The target, a DinB-like domain-containing protein from Chloroflexota: MDWQELISGAYGSIGRNLERALEGLKKEDLGWQPHPESNSIGWLVWHLTRVQDALISGVMGQEQLWLKDGWHKKFGRPAQAGDAGVGHKPEEVAAFKSPGAATLLGYNRAVLERSQRFFPTLSSKDLDRTANLPMFDPPPTNGRVLLMVLDDNIQHVGQVAYIRGQRQGRGWMPH

The starting design, a 64-residue minibinder: MTEAEKDHVFRKTLKMVKAYGTKEEAREFERAFRRWRRNPSDENAAEALALAAEIKRKYGYWYS

A model of the two together, with the target as the first chain:
């Protein structure tokens, strides 16, 4: 197994776990917060997908799918590259109007498929090059960005699963 | 902060807000940065620094 297969497998695991965690959820489940200052499932799925879209787009040197493919319209949100939940306060999380699970997963699937088509085109030398990501100072390497996205997405999928367990009990997970 | 350190922060903030902010946010910050460059008074620095801090809060932390 080379590192391209390894990273693609890790990203694929995020997507599979997310689809499993959202299976059968309704809109009211997606907006539910276990505490007034907690994240919601819908917000978490939107945010984690926005992170992958924005950061991998920077590594690719391409426009985010959020804008290019009009995903912002399906979310009822502005055509803005920076609209990703970064720095959201609890009231901003509470105000987030989630689309249904099909839209959340549709966007995540599109972003994941683009990432997985992209990863085999990278060399080890490409990983050491600086990513075009103005939100960072200094800008990270491409390899660092791939790890940042993985870390962010794993943590947030874990939060999604935990919130679902708080709402419905552990029995939603197959065992 | 030295003037060189402020200039570095403002240049990076301008790149960030042009990439990720609204057009209004970018215009407002660029005006404040230009005012400071022409006259680097404490008042002009404070205005630009306050806008830079808000831009960094909104657009600077894309993972956690």
């Amino acid at each position: 197994m080379d590192w391209q297969e390894l990273i693609s497998g890790a990203y694929g695991s995020i997507g599979r776990n997310l689809e499993r965690a959202l299976e059968g959820l309704k809109k009211e489940d997606l907006g539910w917060q276990p505490h007034p200052e907690s994240n919601s499932i819908g917000w978490l799925v939107w945010h984690l997908t926005r992170v992958q879209d924005a950061l991998i787009s920077g590594v690719m040197g391409q426009e985010q799918l959020w804008l290019k493919d009009g995903w912002h319209k399906k979310f009822g949100r502005p055509a803005q590259a920076g609209d990703a939940g970064v720095g959201h306060k609890p009231e901003e999380v509470a105000a987030f109007k989630s689309p249904g699970a099909a839209t959340l997963l549709g966007y995540n699937r599109a972003v994941l498929e683009r990432s997985q088509r992209f990863f085999p085109t990278l060399s080890s030398k490409d990983l050491d090059r600086t990513a075009n990501l103005p939100m960072f100072d200094p800008p990270p390497t491409n390899g660092r960005v791939l790890l940042m996205v993985l870390d962010d997405n794993i943590q947030h999928v874990g939060q999604v699963a935990y919130i679902r367990g708080q709402r419905q009990g552990r029995g939603w997970m197959p065992h | 902060m030295t003037e060189a350190e402020k200039d570095h922060v403002f240049r990076k903030t301008l790149k960030m807000v042009k990439a990720y902010g609204t057009k209004e946010e970018a215009r407002e910050f660029e005006r404040a940065f230009r005012r400071w460059r022409r006259n680097p008074s404490d008042e002009n620095a404070a205005e630009a620094l306050a806008l830079a801090a808000e831009i960094k809060r909104k657009y600077g932390y894309w993972y956690s």

The site on the target combines helical residues, including Val51, Ala54, Leu55, Met148 and Asp152, with loops around Gln80 to Lys89 and Pro134 to Asp137. Each mutant is compared with the parent, the best design so far. All structures and outcomes here are computed from predicted interfaces, not measured.

## Leucine at 16

Does leucine in place of the binder's Met16 make predicted binding better or worse? Worse. Met16, on the first helix, rests against the target's Met135, and the mutant cannot be placed reliably. Methionine's flexibility may help it fit in this parent.

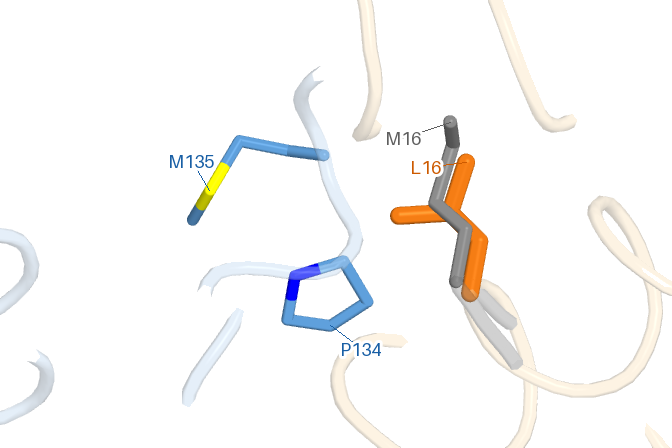
Leucine in place of Met16 near Pro134 and Met135, with the old side chain gray, the new one orange and target residues blue. In every panel, a dashed line is a polar contact in that particular model; the text goes by what most predictions agree on, which may be fewer bonds.

## Alanine at 12, phenylalanine at 20

Which way does predicted binding move with alanine in place of Lys12 and phenylalanine in place of Tyr20? Downward, with no dependable pose. Lys12 forms a salt bridge with the target's Asp137, which alanine cannot do, while Tyr20 lies against Ala81, Gly82, Pro134 and Met135. Either mutation could be responsible.

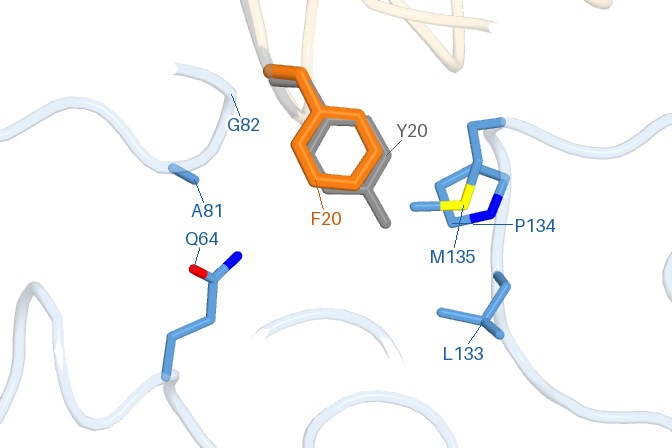
Phenylalanine in place of Tyr20, with the target's Ala81, Gly82, Pro134 and Met135.

## Isoleucine at 57, methionine at 59

Does predicted binding drop with isoleucine in place of Arg57 and methionine in place of Tyr59? Yes, and the pose becomes uncertain. These third-helix residues hydrogen-bond to the target's Gly87 backbone and Gln80, respectively. Losing those polar groups may outweigh any relief from removing a positive charge near the target's Lys89.

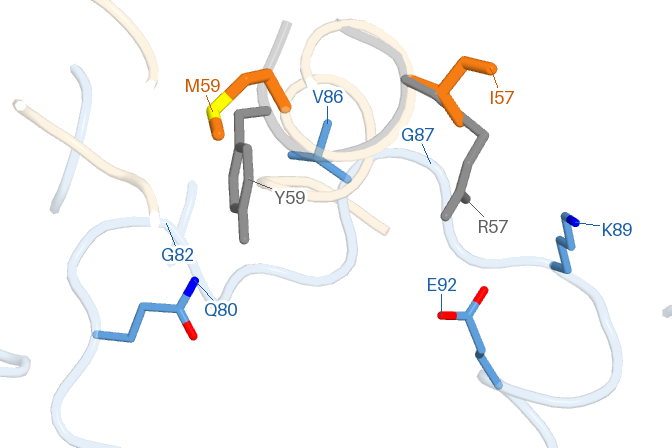
Isoleucine in place of Arg57 and methionine in place of Tyr59, overlaid on the parent's pose near Gln80, Gly87 and Lys89.

## Leucine at 16, aspartate at 20

What do leucine in place of Met16 and aspartate in place of Tyr20 do to predicted binding? They weaken it sharply, leaving no reliable pose. Both original residues touch the target's Met135. Leucine alone costs less, which suggests that a short, charged side chain at 20 suits this largely nonpolar patch poorly.

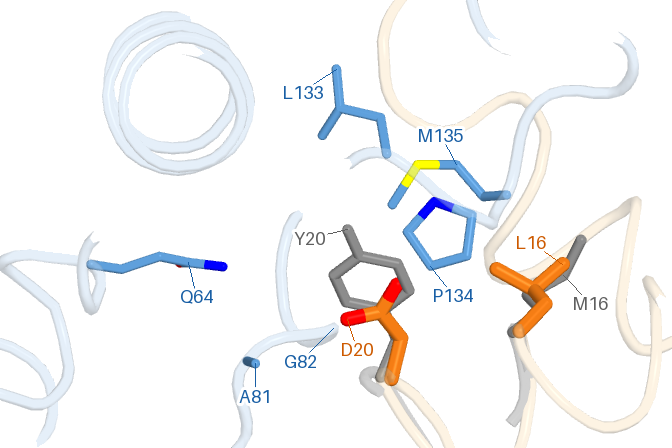
Aspartate in place of Tyr20 and leucine in place of Met16, near the target's Gly82, Pro134 and Met135.

## Phenylalanine at 19

How is the mutant with phenylalanine in place of Ala19 expected to bind? More weakly than the parent. Ala19 only grazes the target's Ala81 and Pro134. A ring might crowd them, though the mutant's placement is too uncertain to say.

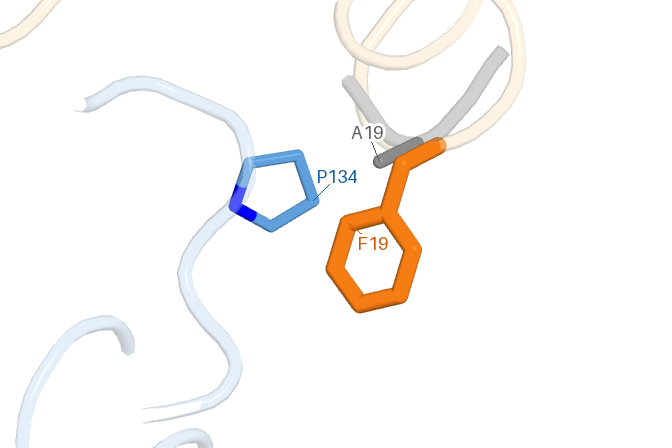
Phenylalanine in place of Ala19, beside the target's Pro134.

## Histidine at 20

Is predicted binding better or worse with histidine in place of Tyr20? Much worse, and no convincing pose emerges. Tyrosine bridges two target loops, at Gly82 and Met135. Histidine's smaller, more polar ring probably fills that space less well.

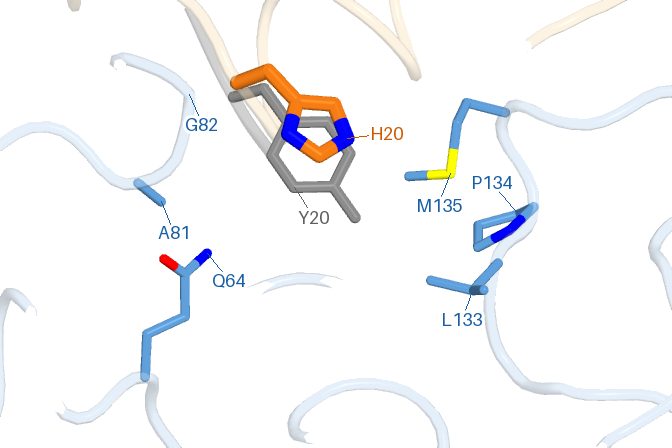
Histidine in place of Tyr20, with the target's Ala81, Gly82, Pro134 and Met135.

## Isoleucine at 62

Where does isoleucine in place of Trp62 take predicted binding? Nowhere; it stays about level. Trp62, in the binder's tail, covers the target's Ala54, Leu55, Gly82, Ala84, Val86 and Met135, whereas isoleucine makes no lasting contact. The binder shifts, and its Tyr61 settles onto Val51, Leu55 and Val86, apparently compensating. Its His8 loses a hydrogen bond to Asp137, and its Tyr63 leaves Asp152. The parent stays.

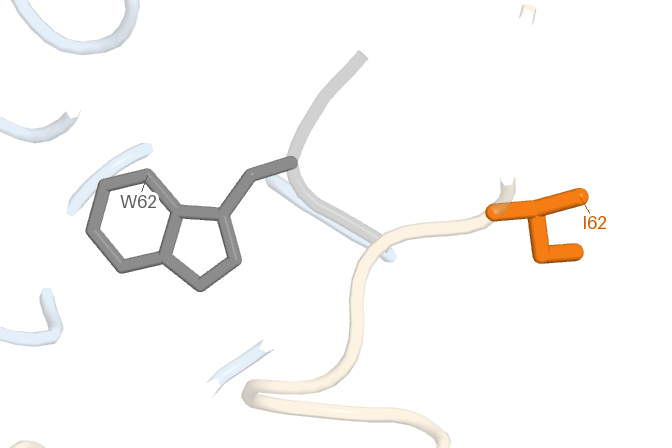
Isoleucine in place of Trp62, with the old binder overlaid on the new pose and no target residue near enough to draw.

## Isoleucine at 16

Does predicted binding fall with isoleucine in place of Met16? Yes, and the model cannot settle on a pose. Isoleucine branches close to the backbone, which may be awkward for a helical position resting on the target's Met135.

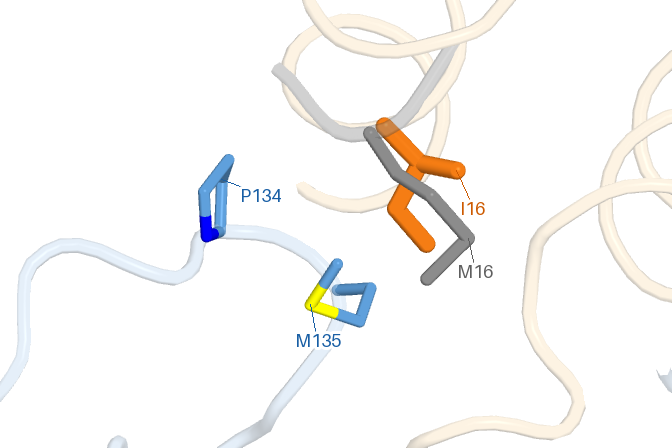
Isoleucine in place of Met16, near the target's Pro134 and Met135.

## Aspartate at 58, lysine at 59

What happens to predicted binding with aspartate in place of Lys58 and lysine in place of Tyr59? It weakens greatly, with no trustworthy pose. Lys58 only brushes the target's Val86, while Tyr59 hydrogen-bonds to Gln80 and lies on Gly82. Losing the tyrosine seems the likelier cause, but neither mutation is tested alone.

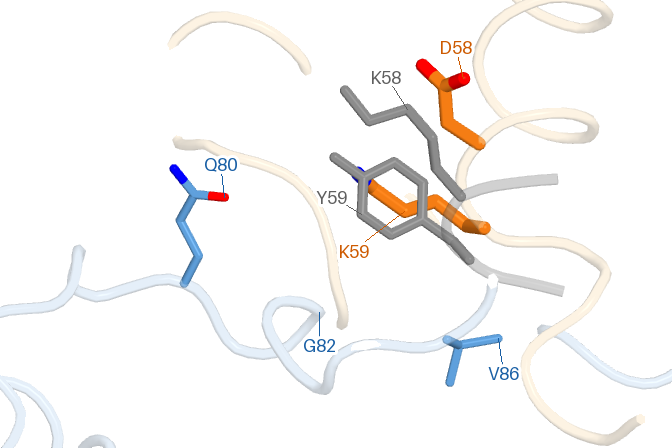
Aspartate in place of Lys58 and lysine in place of Tyr59, near the target's Gln80, Gly82 and Val86.

## Leucine at 16, asparagine at 61

How is the mutant with leucine in place of Met16 and asparagine in place of Tyr61 predicted to bind? More tightly, and it becomes the parent. Leu16 keeps the contact with the target's Met135, and Asn61 skims Val86 as tyrosine did. The binder's Trp62 gains Val51 and loses Gly82, and its Tyr63 loses Asp152. Since leucine alone is unfavorable, the gain presumably needs Asn61, by itself or in combination, perhaps to let the tail settle differently.

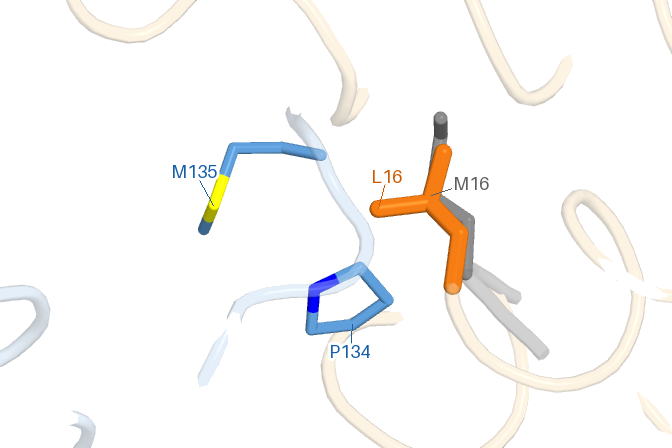
Leucine in place of Met16, beside the target's Pro134 and Met135.

## Arginine at 56

Does arginine in place of Lys56 leave predicted binding better or worse? Neither, so the parent stands. Lysine has no stable contact with the target, and arginine keeps the charge while only just reaching Met135.

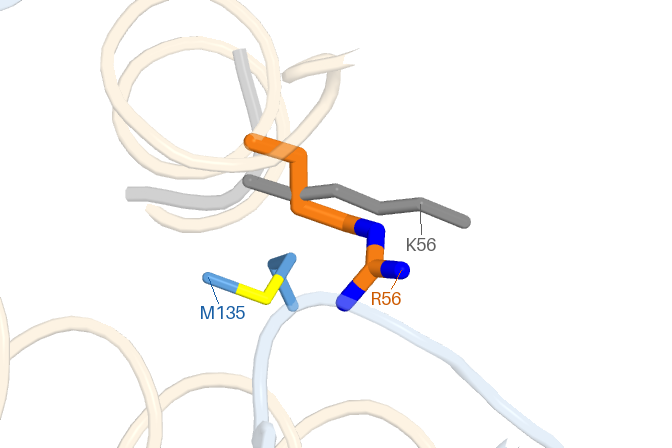
Arginine in place of Lys56, with the target's Met135.

## Proline at 4

Which way does proline in place of Ala4 move predicted binding? It stays essentially flat, and the mutation is not kept. Neither residue engages the target, and proline is often tolerated near the start of a helix.

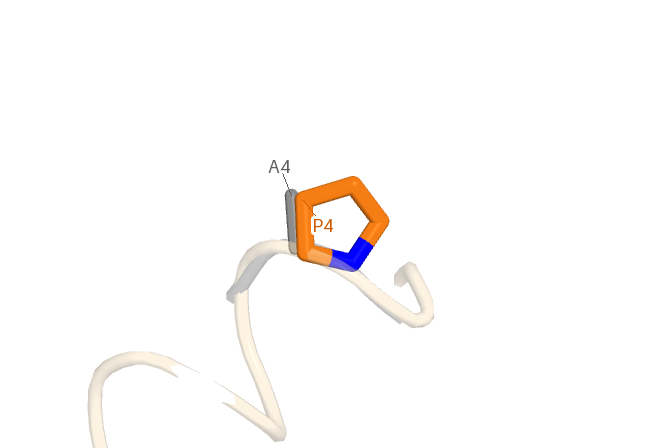
Proline in place of Ala4, with no target residue close enough to show.

## Phenylalanine at 20

Does predicted binding go down with phenylalanine in place of Tyr20? No, it rises, and this mutant becomes the parent. The ring keeps its packing on the target's Ala81, Gly82, Pro134 and Met135. The backbone hydrogen bond with Gly82 stays, though one to Gln80 is absent from this model. The patch seems to prefer a large ring without a polar hydroxyl. The earlier decline with phenylalanine may reflect the accompanying Ala12 or the different parent.

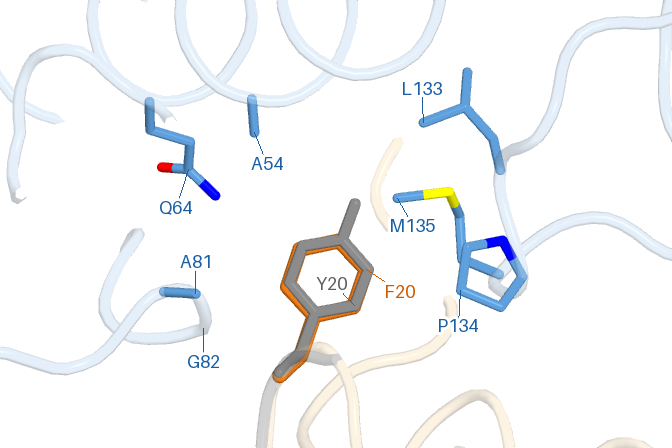
Phenylalanine in place of Tyr20, among the target's Ala54, Gln64, Ala81, Gly82, Pro134 and Met135.

## Isoleucine at 16, arginine at 61

What do isoleucine in place of Leu16 and arginine in place of Asn61 do to predicted binding? They weaken it severely, and the pose is no longer reliable. Leu16 sits on the target's Met135, and Asn61 at the edge of Val86. Isoleucine's earlier showing makes it a suspect, but arginine could contribute too.

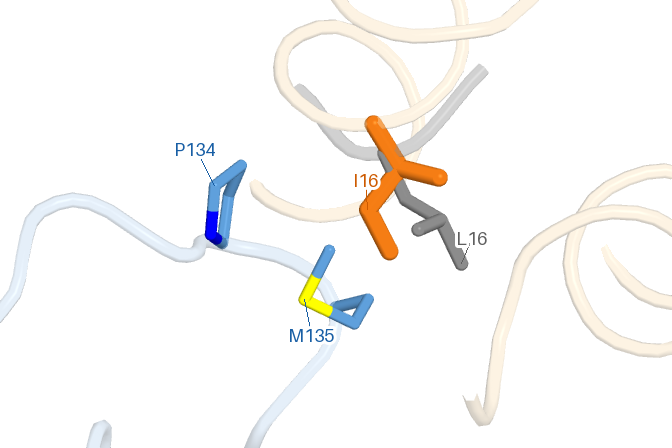
Isoleucine in place of Leu16, near the target's Pro134 and Met135.

## Valine at 63

How does the mutant with valine in place of Tyr63 bind in the model? More tightly, making it the new parent. In the outgoing parent's model, this tail tyrosine touches the target's Met148, Asp151 and Asp152 and hydrogen-bonds to Asp151. Valine gives up Asp151 but adds Phe136. The binder's His8 now packs against Asp137, and its Trp62 regains Gly82. A compact nonpolar side chain may seat the tail better.

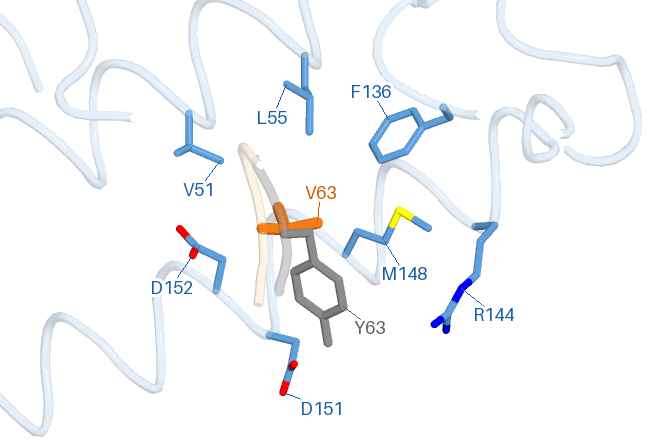
Valine in place of Tyr63, with the target's Phe136, Met148, Asp151 and Asp152.

## Serine at 62

Is predicted binding better or worse with serine in place of Trp62? Far worse, with no credible pose. Serine is too small and polar to cover the target's surface from Val51 and Leu55 across to Val86 and Met135. This parent also lacks Tyr61, which seemed to stand in for tryptophan earlier.

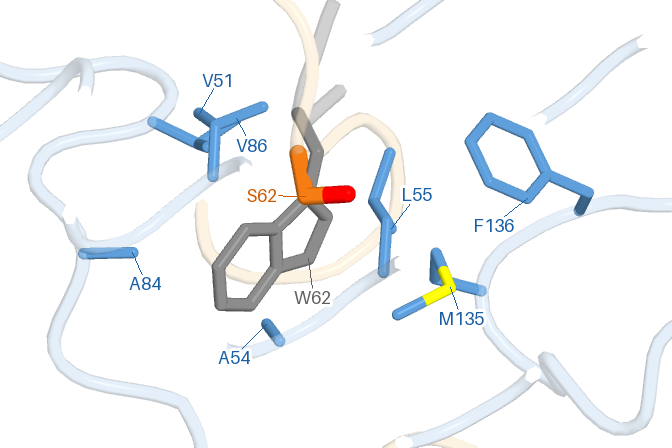
Serine in place of Trp62, with the target's Val51, Ala54, Leu55, Val86 and Met135.

## Phenylalanine at 15

In which direction does phenylalanine in place of Lys15 send predicted binding? Downward. Lysine hardly reaches the target's Pro134, while the ring rests on both Asn132 and Pro134. The binder's Ala19 also gains Pro134, but its His8 stops packing against Asp137. That trade does not clearly explain the decline.

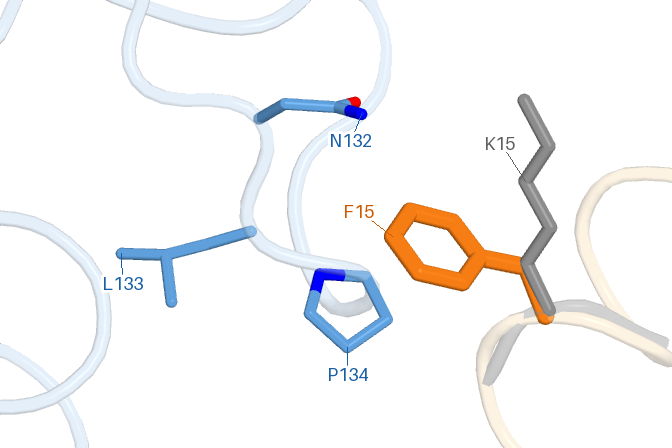
Phenylalanine in place of Lys15, beside the target's Asn132, Leu133 and Pro134.

## Phenylalanine at 62

Does predicted binding decline with phenylalanine in place of Trp62? Yes, steeply. The ring keeps most of tryptophan's partners but misses the target's Gly82. The binder's His8 loses its packing on Asp137, while Lys15 gains Pro134 and Arg57 forms a salt bridge with Glu92. The smaller ring may fill the site less snugly, though the contacts hardly account for so large a drop.

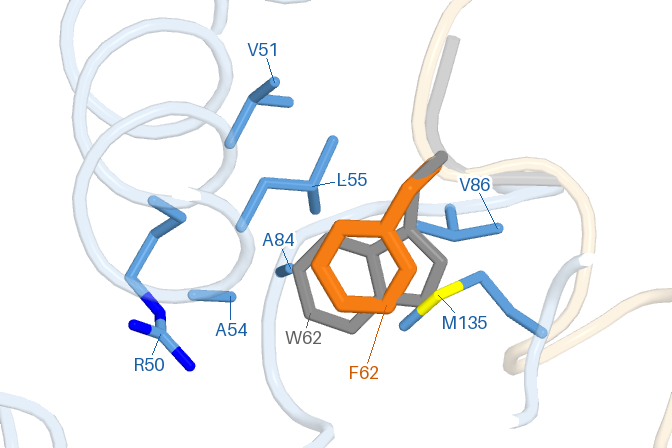
Phenylalanine in place of Trp62, with the target's Val51, Ala54, Leu55, Ala84, Val86 and Met135.

## Proline at 63

What does proline in place of Val63 do to predicted binding? It weakens it. Proline keeps the target's Asp152 but trades Phe136 and Met148 for Val51. The binder's Trp62 swaps Gly82 for Phe136, His8 loses its packing on Asp137, and Lys12 loses a hydrogen bond to the Phe136 backbone. Proline's rigid backbone may redirect the tail.

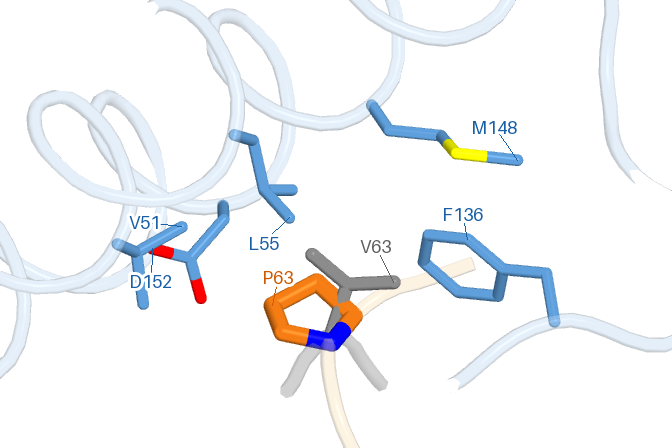
Proline in place of Val63, with the target's Val51, Phe136, Met148 and Asp152.

## What this target wants

The best design carries Leu16, Phe20, Asn61 and Val63, and is predicted to bind far better than the start, with a confidently modelled interface.

Its sequence: MTEAEKDHVFRKTLKLVKAFGTKEEAREFERAFRRWRRNPSDENAAEALALAAEIKRKYGNWVS

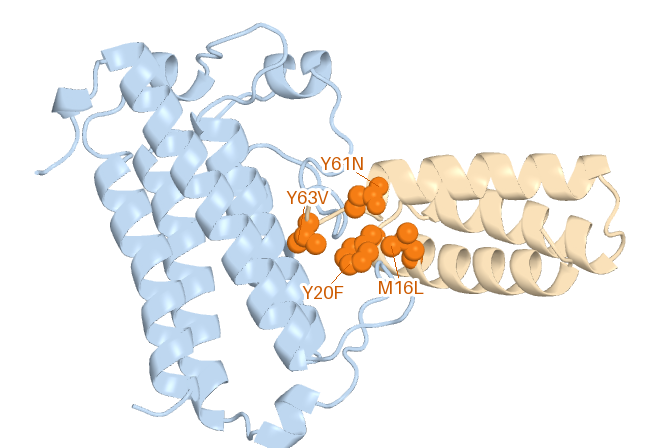
The final complex, with the target pale blue, the binder pale orange and side chains that differ from the start as orange spheres.

The predictions favor a nonpolar core around the target's Met135. On the binder, that means tryptophan at 62, phenylalanine at 20, and leucine at 16 when paired with Asn61. Beside them, a compact valine at 63 fits against the target's Phe136 and Met148.

Polar contacts surround this core, though none is tested in isolation. The binder's His8 hydrogen-bonds to Asp137, Lys12 to the Phe136 backbone, Arg57 to the Gly87 backbone and Tyr59 to Gln80. Phe20's backbone bonds to both Gln80 and Gly82 in the final model.

The predictions argue against shrinking Trp62 once Tyr61 is gone, and against histidine or aspartate at 20, isoleucine at 16, proline at 63 and phenylalanine at 15 or 19. They also favor retesting a mutation in a new context, since Leu16 and Phe20 each appear in weaker mutants before joining the best design.